# Editing a nanobody against a type 1 glutamine amidotransferase

The target is an archaeal type 1 glutamine amidotransferase: MKLLAIENAKGEHLGYFETLAEARGIEVKYRRLWKGDNIEGAMRYDLAVILGGPMSVNEEEKFPYLAEEKSFIKRTIGADKPLLGICLGSQLIASALGAEVYPSKGKGRELGWYPLRLTEEGKKDIALSEFPESFDVFQWHGETFDLPENAILLASSELYKNQAFRIGKSYALQFHFEVTWDMILDWSKGAPEIRDMITRIKDEKLEELNSKAEIFFDRWLEIAGI

The starting nanobody, numbered sequentially like the target, is: EVQLVESGGGLVQPGGSLRLSCAASGYTFSTVYTGWYRQAPGKGREFVAAIMPNGDTGYADSVKGRFTISRDNSKNTVYLQMNSLRAEDTAVYYCAALDFDTLKFSYWGQGTQVTVSS

Backbone model:
Amino acid sequence: MKLLAIENAKGEHLGYFETLAEARGIEVKYRRLWKGDNIEGAMRYDLAVILGGPMSVNEEEKFPYLAEEKSFIKRTIGADKPLLGICLGSQLIASALGAEVYPSKGKGRELGWYPLRLTEEGKKDIALSEFPESFDVFQWHGETFDLPENAILLASSELYKNQAFRIGKSYALQFHFEVTWDMILDWSKGAPEIRDMITRIKDEKLEELNSKAEIFFDRWLEIAGI
Amino acid sequence: EVQLVESGGGLVQPGGSLRLSCAASGYTFSTVYTGWYRQAPGKGREFVAAIMPNGDTGYADSVKGRFTISRDNSKNTVYLQMNSLRAEDTAVYYCAALDFDTLKFSYWGQGTQVTVSS
């Protein structure tokens, strides 16, 4: 079994999902687009994860590989193959399916630990049904997306209705299930007062998230037929 | 315009209790980082307590177990319950909130005086 990790920016890697994949004998291969890798032959992998980054999906002229990612997304979902998009990756899925992606309008950014609430469909979804109706997730975003046609909305936050959706075997998650402590520390370097607040919280937050991330990952593998 | 207004300060004997309030206008507490800082005479401002967007709380070691921060979203108000007060808690207490543009605590109230004296 091979998992392709499409990395859009340095430091936004597969994180805890890499640990989970390796423990299950899944071979992880990176395509680091920020380093000039391409995504040719990406359809040959059993699983694909599109990771986060600081760019907007609307910056295809500056980052031409975003257009290649959108083409890959359309083919993958069209072939009913398993795909996971995280943060920017979720926005790329939404955009590839024709939905608008835009900066938050007067609502602010979500940076740090925020509650997520499952929709009625989220409560029934195989990958999420074991979770409480509301639980904390790690967020680091300033853009949001409209729901694509035929997508099933799974989760919302107080500020952003569209936090997670599913199409077939594919998930788009605005929040970060994959995050590790080192990633949190790295991402928050530019926001030292937020970093200070995050570090005053006990490690239990990340452990609780990791536990849920493991359940989600295993259920997604089941959906994928793996 | 963002305004934070503290209230509830006063004179109290050691071992006593006070409850501080911080009401906001032009700013919504429910999804942001908000906290209490204090400044004793001749000292810099020091962190006291904070409440996170998810409702989790953090405390300075010097107040842990004695002070409790809480938030009432229906009143857009943050509280600091101060129990077992000590002379070293004497300070001006400031409510502060994060500015998402600068990613810093840039919004501050005018402060409320707490004096612990026998």
């Amino acid at each position: 079994m091979k998992l392709l990790a499409i990395e859009n920016a340095k430091g936004e890697h597969l994180g805890y999902f890499e640990t989970l994949a390796e423990a299950r004998g899944i071979e992880v291969k990176y395509r680091r687009l920020w380093k000039g890798d391409n995504i040719e032959g990406a359809m040959r992998y059993d699983l694909a994860v599109i990771l986060g980054g600081p760019m907007s999906v609307n910056e295809e002229e500056k980052f031409p590989y975003l257009a290649e990612e959108k083409s890959f997304i359309k083919r993958t979902i069209g072939a009913d193959k398993p795909l996971l998009g995280i943060c920017l990756g979720s926005q790329l899925i939404a955009s590839a399916l024709g939905a608008e992606v835009y900066p938050s309008k007067g609502k602010g950014r979500e940076l740090g630990w925020y509650p997520l609430r499952l929709t009625e469909e989220g409560k029934k979804d195989i990958a999420l049904s074991e979770f409480p109706e509301s639980f904390d997730v790690f967020q680091w975003h300033g853009e949001t997306f409209d729901l694509p046609e035929n997508a099933i909305l799974l989760a919302s936050s107080e500020l952003y209705k569209n936090q997670a959706f599913r199409i077939g075997k594919s998930y788009a998650l605005q929040f970060h299930f994959e995050v590790t402590w080192d990633m949190i520390l790295d991402w928050s370097k530019g926001a030292p007062e937020i970093r200070d607040m995050i570090t005053r919280i006990k490690d239990e937050k990340l452990e609780e998230l990791n536990s849920k991330a493991e359940i989600f990952f295993d259920r997604w593998l089941e959906i994928a037929g793996i | 315009e963002v305004q934070l207004v503290e209230s509830g300060g006063g004179l109290v004997q050691p071992g006593g209790s006070l409850r501080l309030s911080c009401a906001a206008s032009g700013y919504t507490f429910s999804t942001v980082y908000t906290g209490w800082y204090r400044q004793a005479p001749g000292k810099g401002r020091e962190f006291v307590a904070a409440i996170m967007p998810n409702g989790d709380t953090g405390y300075a070691d010097s107040v842990k177990g004695r002070f409790t921060i809480s938030r009432d979203n229906s009143k857009n108000t943050v509280y600091l319950q101060m129990n077992s007060l000590r002379a070293e808690d004497t300070a001006v207490y400031y409510c502060a909130a994060l500015d998402f543009d600068t990613l810093k605590f840039s919004y501050w109230g005018q402060g409320t005086q707490v004096t612990v004296s026998s």

All structures and binding changes here are computed predictions, unconfirmed by measurement.

## N54S

The binder's Asn54, in CDR2, pairs its backbone with target Trp113, touches Trp113 and Tyr114, and hydrogen-bonds to Asp136. Would swapping the starting design for the N54S candidate improve our hit?

Yes, an improvement is predicted, and this becomes the working design. Ser54 keeps the backbone pairing and Trp113 contact but gives up the others, while binder Asp56 settles against target Lys205. A smaller side chain may let the loop sit more comfortably.

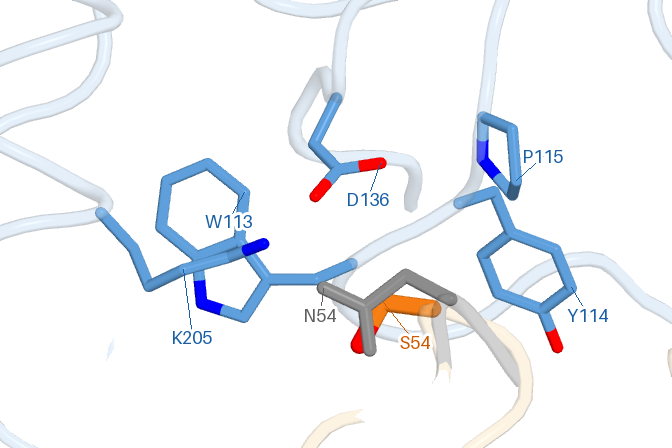
N54S near target Trp113 and Asp136, with the old side chain gray, the new one orange and target residues blue. Here and below, any dashes link polar atoms that lie close in one sampled model; some don't hold up in repeat predictions, and the text doesn't count them.

## S30M and P53Y

Binder Ser30, in CDR1, hydrogen-bonds to target Glu158, and Pro53, in CDR2, rests on target Tyr114. What's the likely effect of S30M with P53Y?

Likely a large loss in binding, so neither is kept. The candidate has no reliable modelled pose. Either larger side chain might crowd the interface.

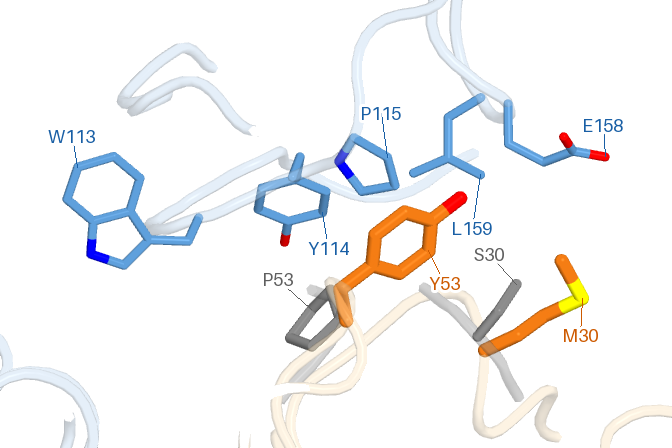
S30M and P53Y with target Tyr114 and Glu158.

## M52D

Binder Met52, in CDR2, lies against target Met197 and Ile201. True or false: with M52D, predicted binding falls below that of the working design.

False; it is expected to bind about as well, though Met52 stays. Asp52 keeps Ile201 and trades Met197 for a salt bridge to target Lys205. Binder Tyr33 moves its hydrogen bond from the backbone of target Leu111 to that of Trp113. The new charge pair may offset lost packing.

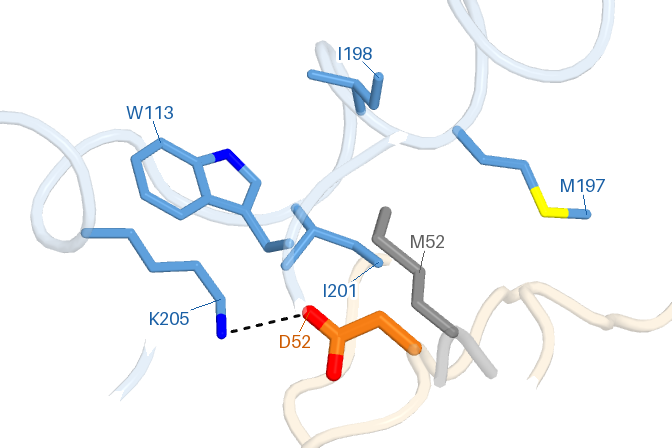
M52D with target Met197, Ile201 and Lys205.

## S54R and L98N

Binder Ser54 pairs with target Trp113, while Leu98, in CDR3, contacts target Ile194. Would adopting S54R and L98N improve our hit?

No, a large setback is predicted, and both are dropped. No dependable pose emerges. Arginine may be too bulky beside the target strand, or asparagine too polar for Ile194.

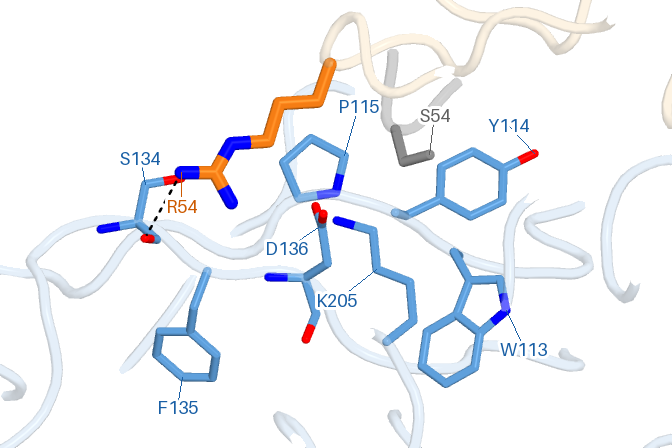
S54R with target Trp113, Tyr114 and Asp136.

## T31S and S54V

Binder Thr31, in CDR1, touches target Glu158 and Leu159, and Ser54 holds the backbone of target Trp113. What should we expect from T31S with S54V?

Likely a large loss in binding, so the working design stands. Ser31 retains only Leu159. Val54 touches target Trp113, Tyr114, Pro115 and Asp136 but loses the backbone hydrogen bond. Extra packing may be a poor substitute for that bond, although T31S could share the blame.

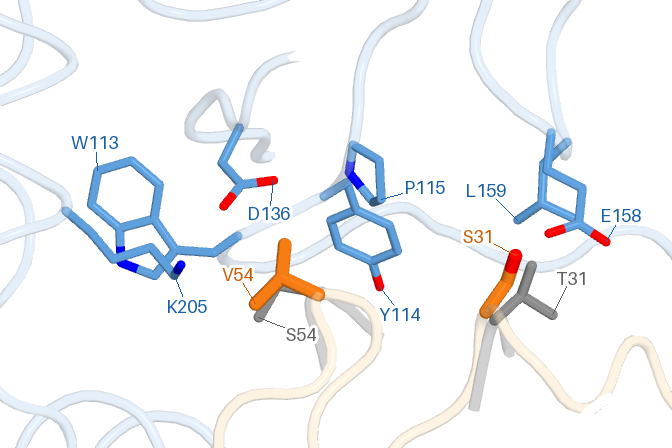
T31S and S54V with target Trp113, Glu158 and Leu159.

## Y33W and S54Y

Binder Tyr33, in CDR1, hydrogen-bonds to the backbone of target Leu111 and lies against Ile194 and Met197. Binder Ser54 pairs with target Trp113. True or false: Y33W with S54Y weakens predicted binding.

True, by a wide margin, and neither is kept. The binder cannot be placed with confidence, perhaps because one or both sites lack room for the added bulk.

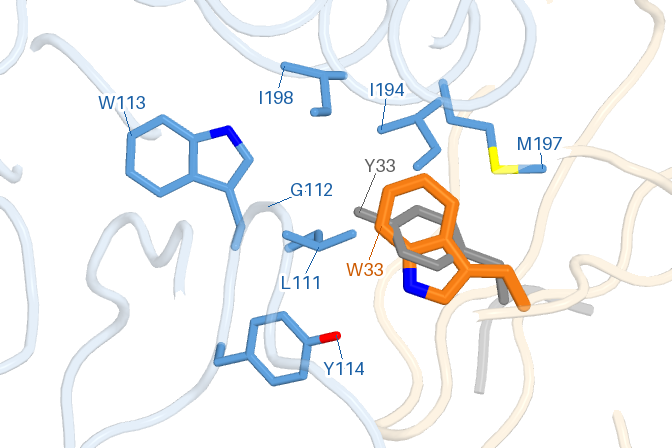
Y33W with target Leu111, Ile194 and Met197.

## Y59F and L98P

Binder Tyr59, in CDR2, hydrogen-bonds through its backbone to target Arg200, and binder Leu98 meets target Ile194. Would switching to Y59F and L98P improve our hit?

No, the prediction is a large setback, so both are discarded. Both contacts survive, and new hydrogen bonds form elsewhere, but some packing on target Glu158, Glu193 and Met197 disappears. Proline may distort CDR3, though the contacts do not settle the cause.

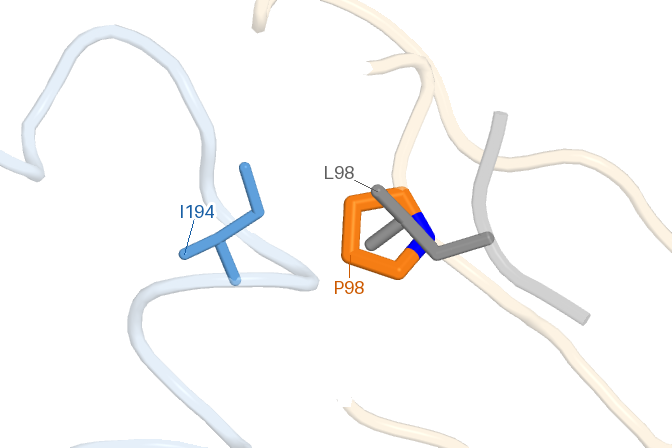
L98P with target Ile194.

## F105V

Binder Phe105, in CDR3, rests on target Glu193 and Met197 and makes a backbone hydrogen bond to Glu193. What's the likely effect of F105V?

Likely a large loss in binding, so Phe105 stays. Val105 keeps only the packing against Glu193. The binder's framework Phe47 also leaves Met197, and its Lys104 leaves Glu193. Valine is probably too small to cover this helix as a ring does.

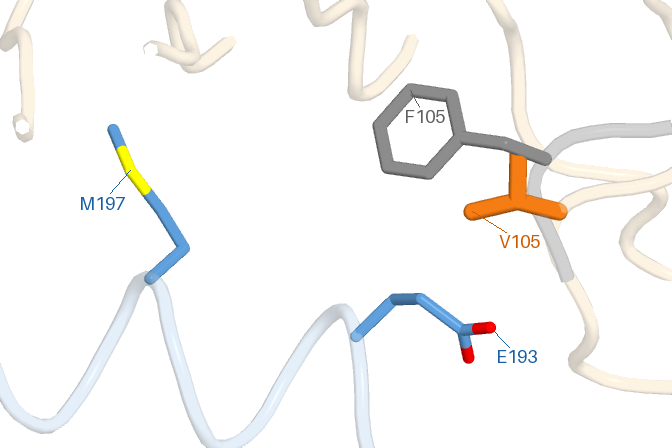
F105V with target Glu193 and Met197.

## Y33F

This edit removes the hydroxyl from binder Tyr33, which bonds to the backbone of target Leu111 and touches Ile194 and Met197. True or false: with Y33F, the binder is expected to bind less well than the working design.

True, far less well in the prediction, and Tyr33 stays. Phe33 touches all three residues but cannot make the hydrogen bond. The hydroxyl therefore seems to be an important anchor, satisfying a backbone group beside a hydrophobic patch.

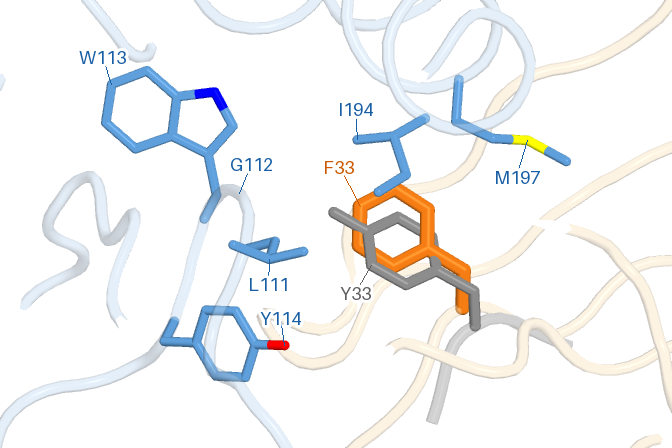
Y33F with target Leu111, Ile194 and Met197.

## S30D and L103I

Binder Ser30 bonds to target Glu158, and Leu103, in CDR3, touches target Ala191. Would the candidate with S30D and L103I be an improvement?

No, it is a large predicted setback and is set aside. Ile103 adds contacts with target Arg109, Leu111 and Ile194, but Asp30 puts a negative charge beside Glu158. Repulsion is a plausible cause, though neither edit is tested alone.

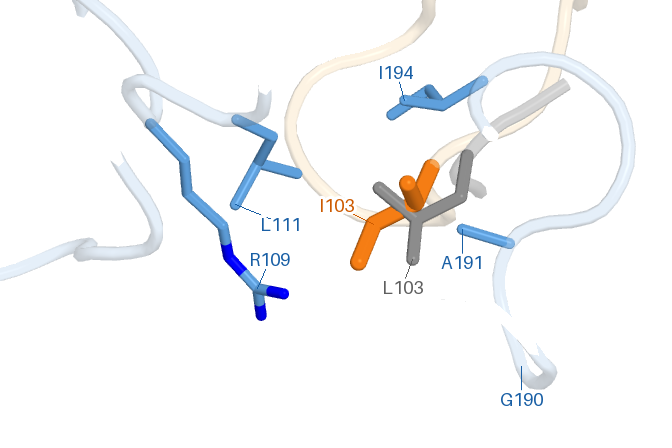
L103I with target Arg109, Leu111, Ala191 and Ile194.

## G58Y and F105R

Binder Gly58, in CDR2, only grazes target Arg200, while binder Phe105 covers target Glu193 and Met197. What's the likely effect of G58Y with F105R?

Likely a large loss in binding, and neither is kept. With no trustworthy pose, the cause is uncertain. Tyrosine may not fit where glycine does, and arginine may suit Met197 poorly.

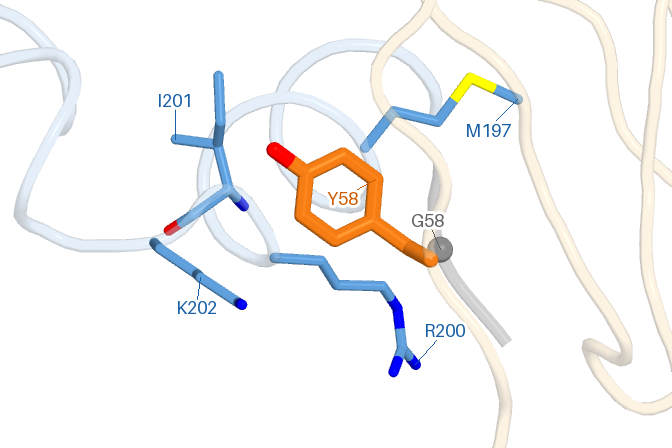
G58Y with target Met197, Arg200 and Ile201.

## M52V and T57S

In the binder's CDR2, Met52 contacts target Met197 and Ile201, and Thr57 brushes the latter. True or false: M52V with T57S lowers predicted binding.

False; it is predicted to bind better, and both edits join the working design. Val52 keeps Ile201, while Ser57 lightly touches target Arg200 and Ile201. The contacts do not explain the gain, though compact valine may be easier to hold in place than flexible methionine.

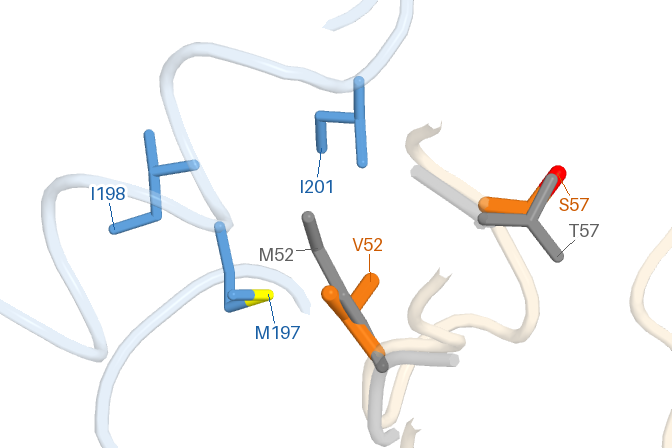
M52V and T57S with target Met197 and Ile201.

## D56W and L98Y

Binder Asp56, in CDR2, forms a salt bridge with target Lys205, touches Ile201 and sits near the like-charged Asp136. Binder Leu98 meets target Ile194. Would taking D56W and L98Y improve our hit?

No, a large setback is predicted, so the working design stands. Trp56 lies against target Met197, Arg200 and Ile201, and Tyr98 keeps Ile194. However, the salt bridge is gone, and binder Phe47 loses Met197 and Arg200. Those losses may outweigh the new packing.

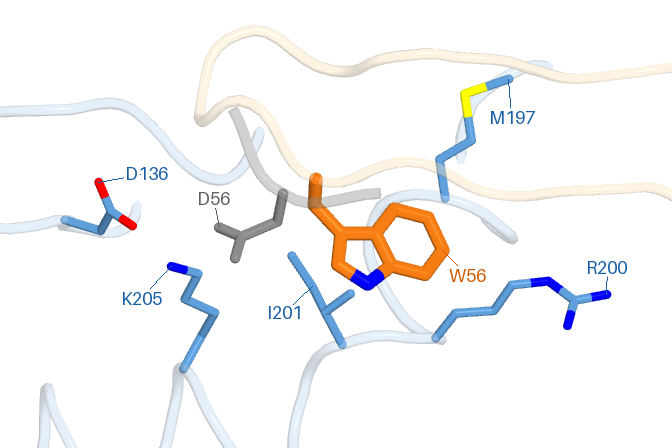
D56W with target Met197, Arg200, Ile201 and Lys205.

## T28I and S30N

In the binder's CDR1, Thr28 has no lasting target contact, and Ser30 hydrogen-bonds to target Glu158. What's the likely effect of T28I with S30N?

Likely a gain in binding, and both are carried forward. Ile28 skims target Glu158 and Leu159, and Asn30 only brushes Glu158, so the old bond appears dispensable. Elsewhere, binder Val52 reaches target Met197 and binder Phe100 reaches target Ile194. The benefit may come from a subtle reseating of the binder.

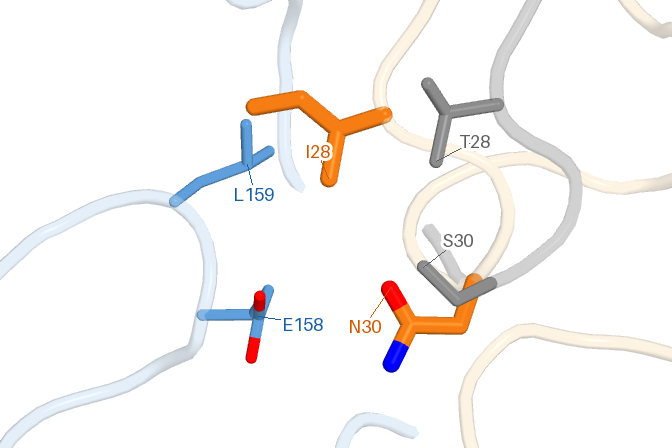
T28I and S30N with target Glu158 and Leu159.

## Y33M

Binder Tyr33 still links the backbone of target Leu111 with Ile194 and Met197. True or false: Y33M leaves predicted binding weaker than the working design's.

True, it is expected to bind less well, and Tyr33 stays. Met33 touches target Glu193, Ile194 and Met197 without the hydrogen bond, and binder Phe100 loses Leu111 and Ile194. Again, hydrophobic contact alone seems insufficient here.

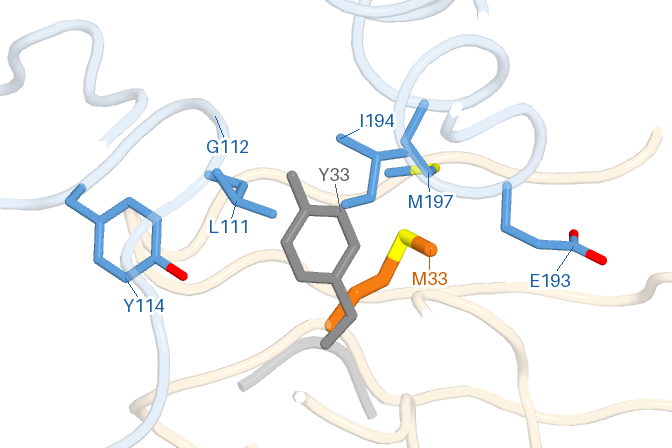
Y33M with target Leu111, Glu193, Ile194 and Met197.

## F105Y

In the working design, binder Phe105 now rests on target Glu193 and bonds to it through the backbone. Would swapping in F105Y improve our hit?

No, it's predicted to be a lateral change, so Phe105 stays. Tyr105 keeps the packing but loses the hydrogen bond, and binder Lys104 leaves Glu193. Valine shares both losses yet fares much worse, which suggests that the ring matters more than the bond.

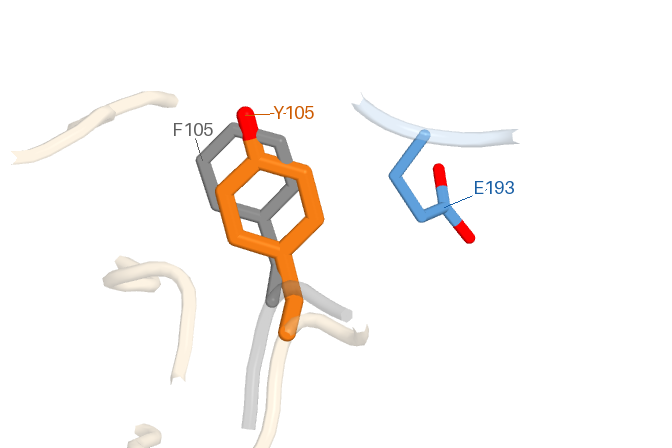
F105Y with target Glu193.

## What this target wants from a binder

The best design carries T28I, S30N, M52V, N54S and T57S. Its interface is confidently modelled, and it is predicted to bind far better than the start: EVQLVESGGGLVQPGGSLRLSCAASGYIFNTVYTGWYRQAPGKGREFVAAIVPSGDSGYADSVKGRFTISRDNSKNTVYLQMNSLRAEDTAVYYCAALDFDTLKFSYWGQGTQVTVSS

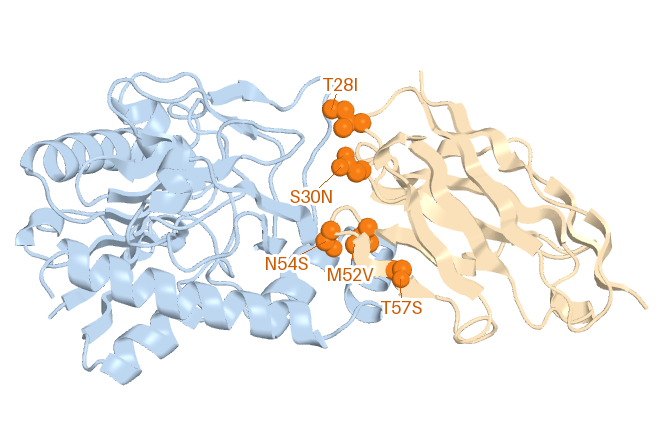
The final complex, with the target pale blue, the binder pale orange and side chains that differ from the start as orange spheres.

The predictions favor two anchors on the target's backbone: a tyrosine at binder position 33, whose hydroxyl reaches Leu111, and a small serine at 54, whose backbone pairs with Trp113.

Around these anchors, they favor hydrophobic cover for the target's helix. Binder Tyr33, Phe47, Ala50 and Val52 meet Met197; binder Tyr33, Leu98 and Phe100 meet Ile194; and an aromatic ring at 105 lies over Glu193. Binder Asp56 supplies a salt bridge to target Lys205 that appears worth keeping.

The clearest predicted penalties come from replacing Tyr33 with a side chain lacking its hydroxyl, or shrinking Phe105 to valine. Paired edits also caution, less decisively, against bulk at binder positions 53, 54, 56 and 58, against replacing Leu98, and against a negative charge beside target Glu158.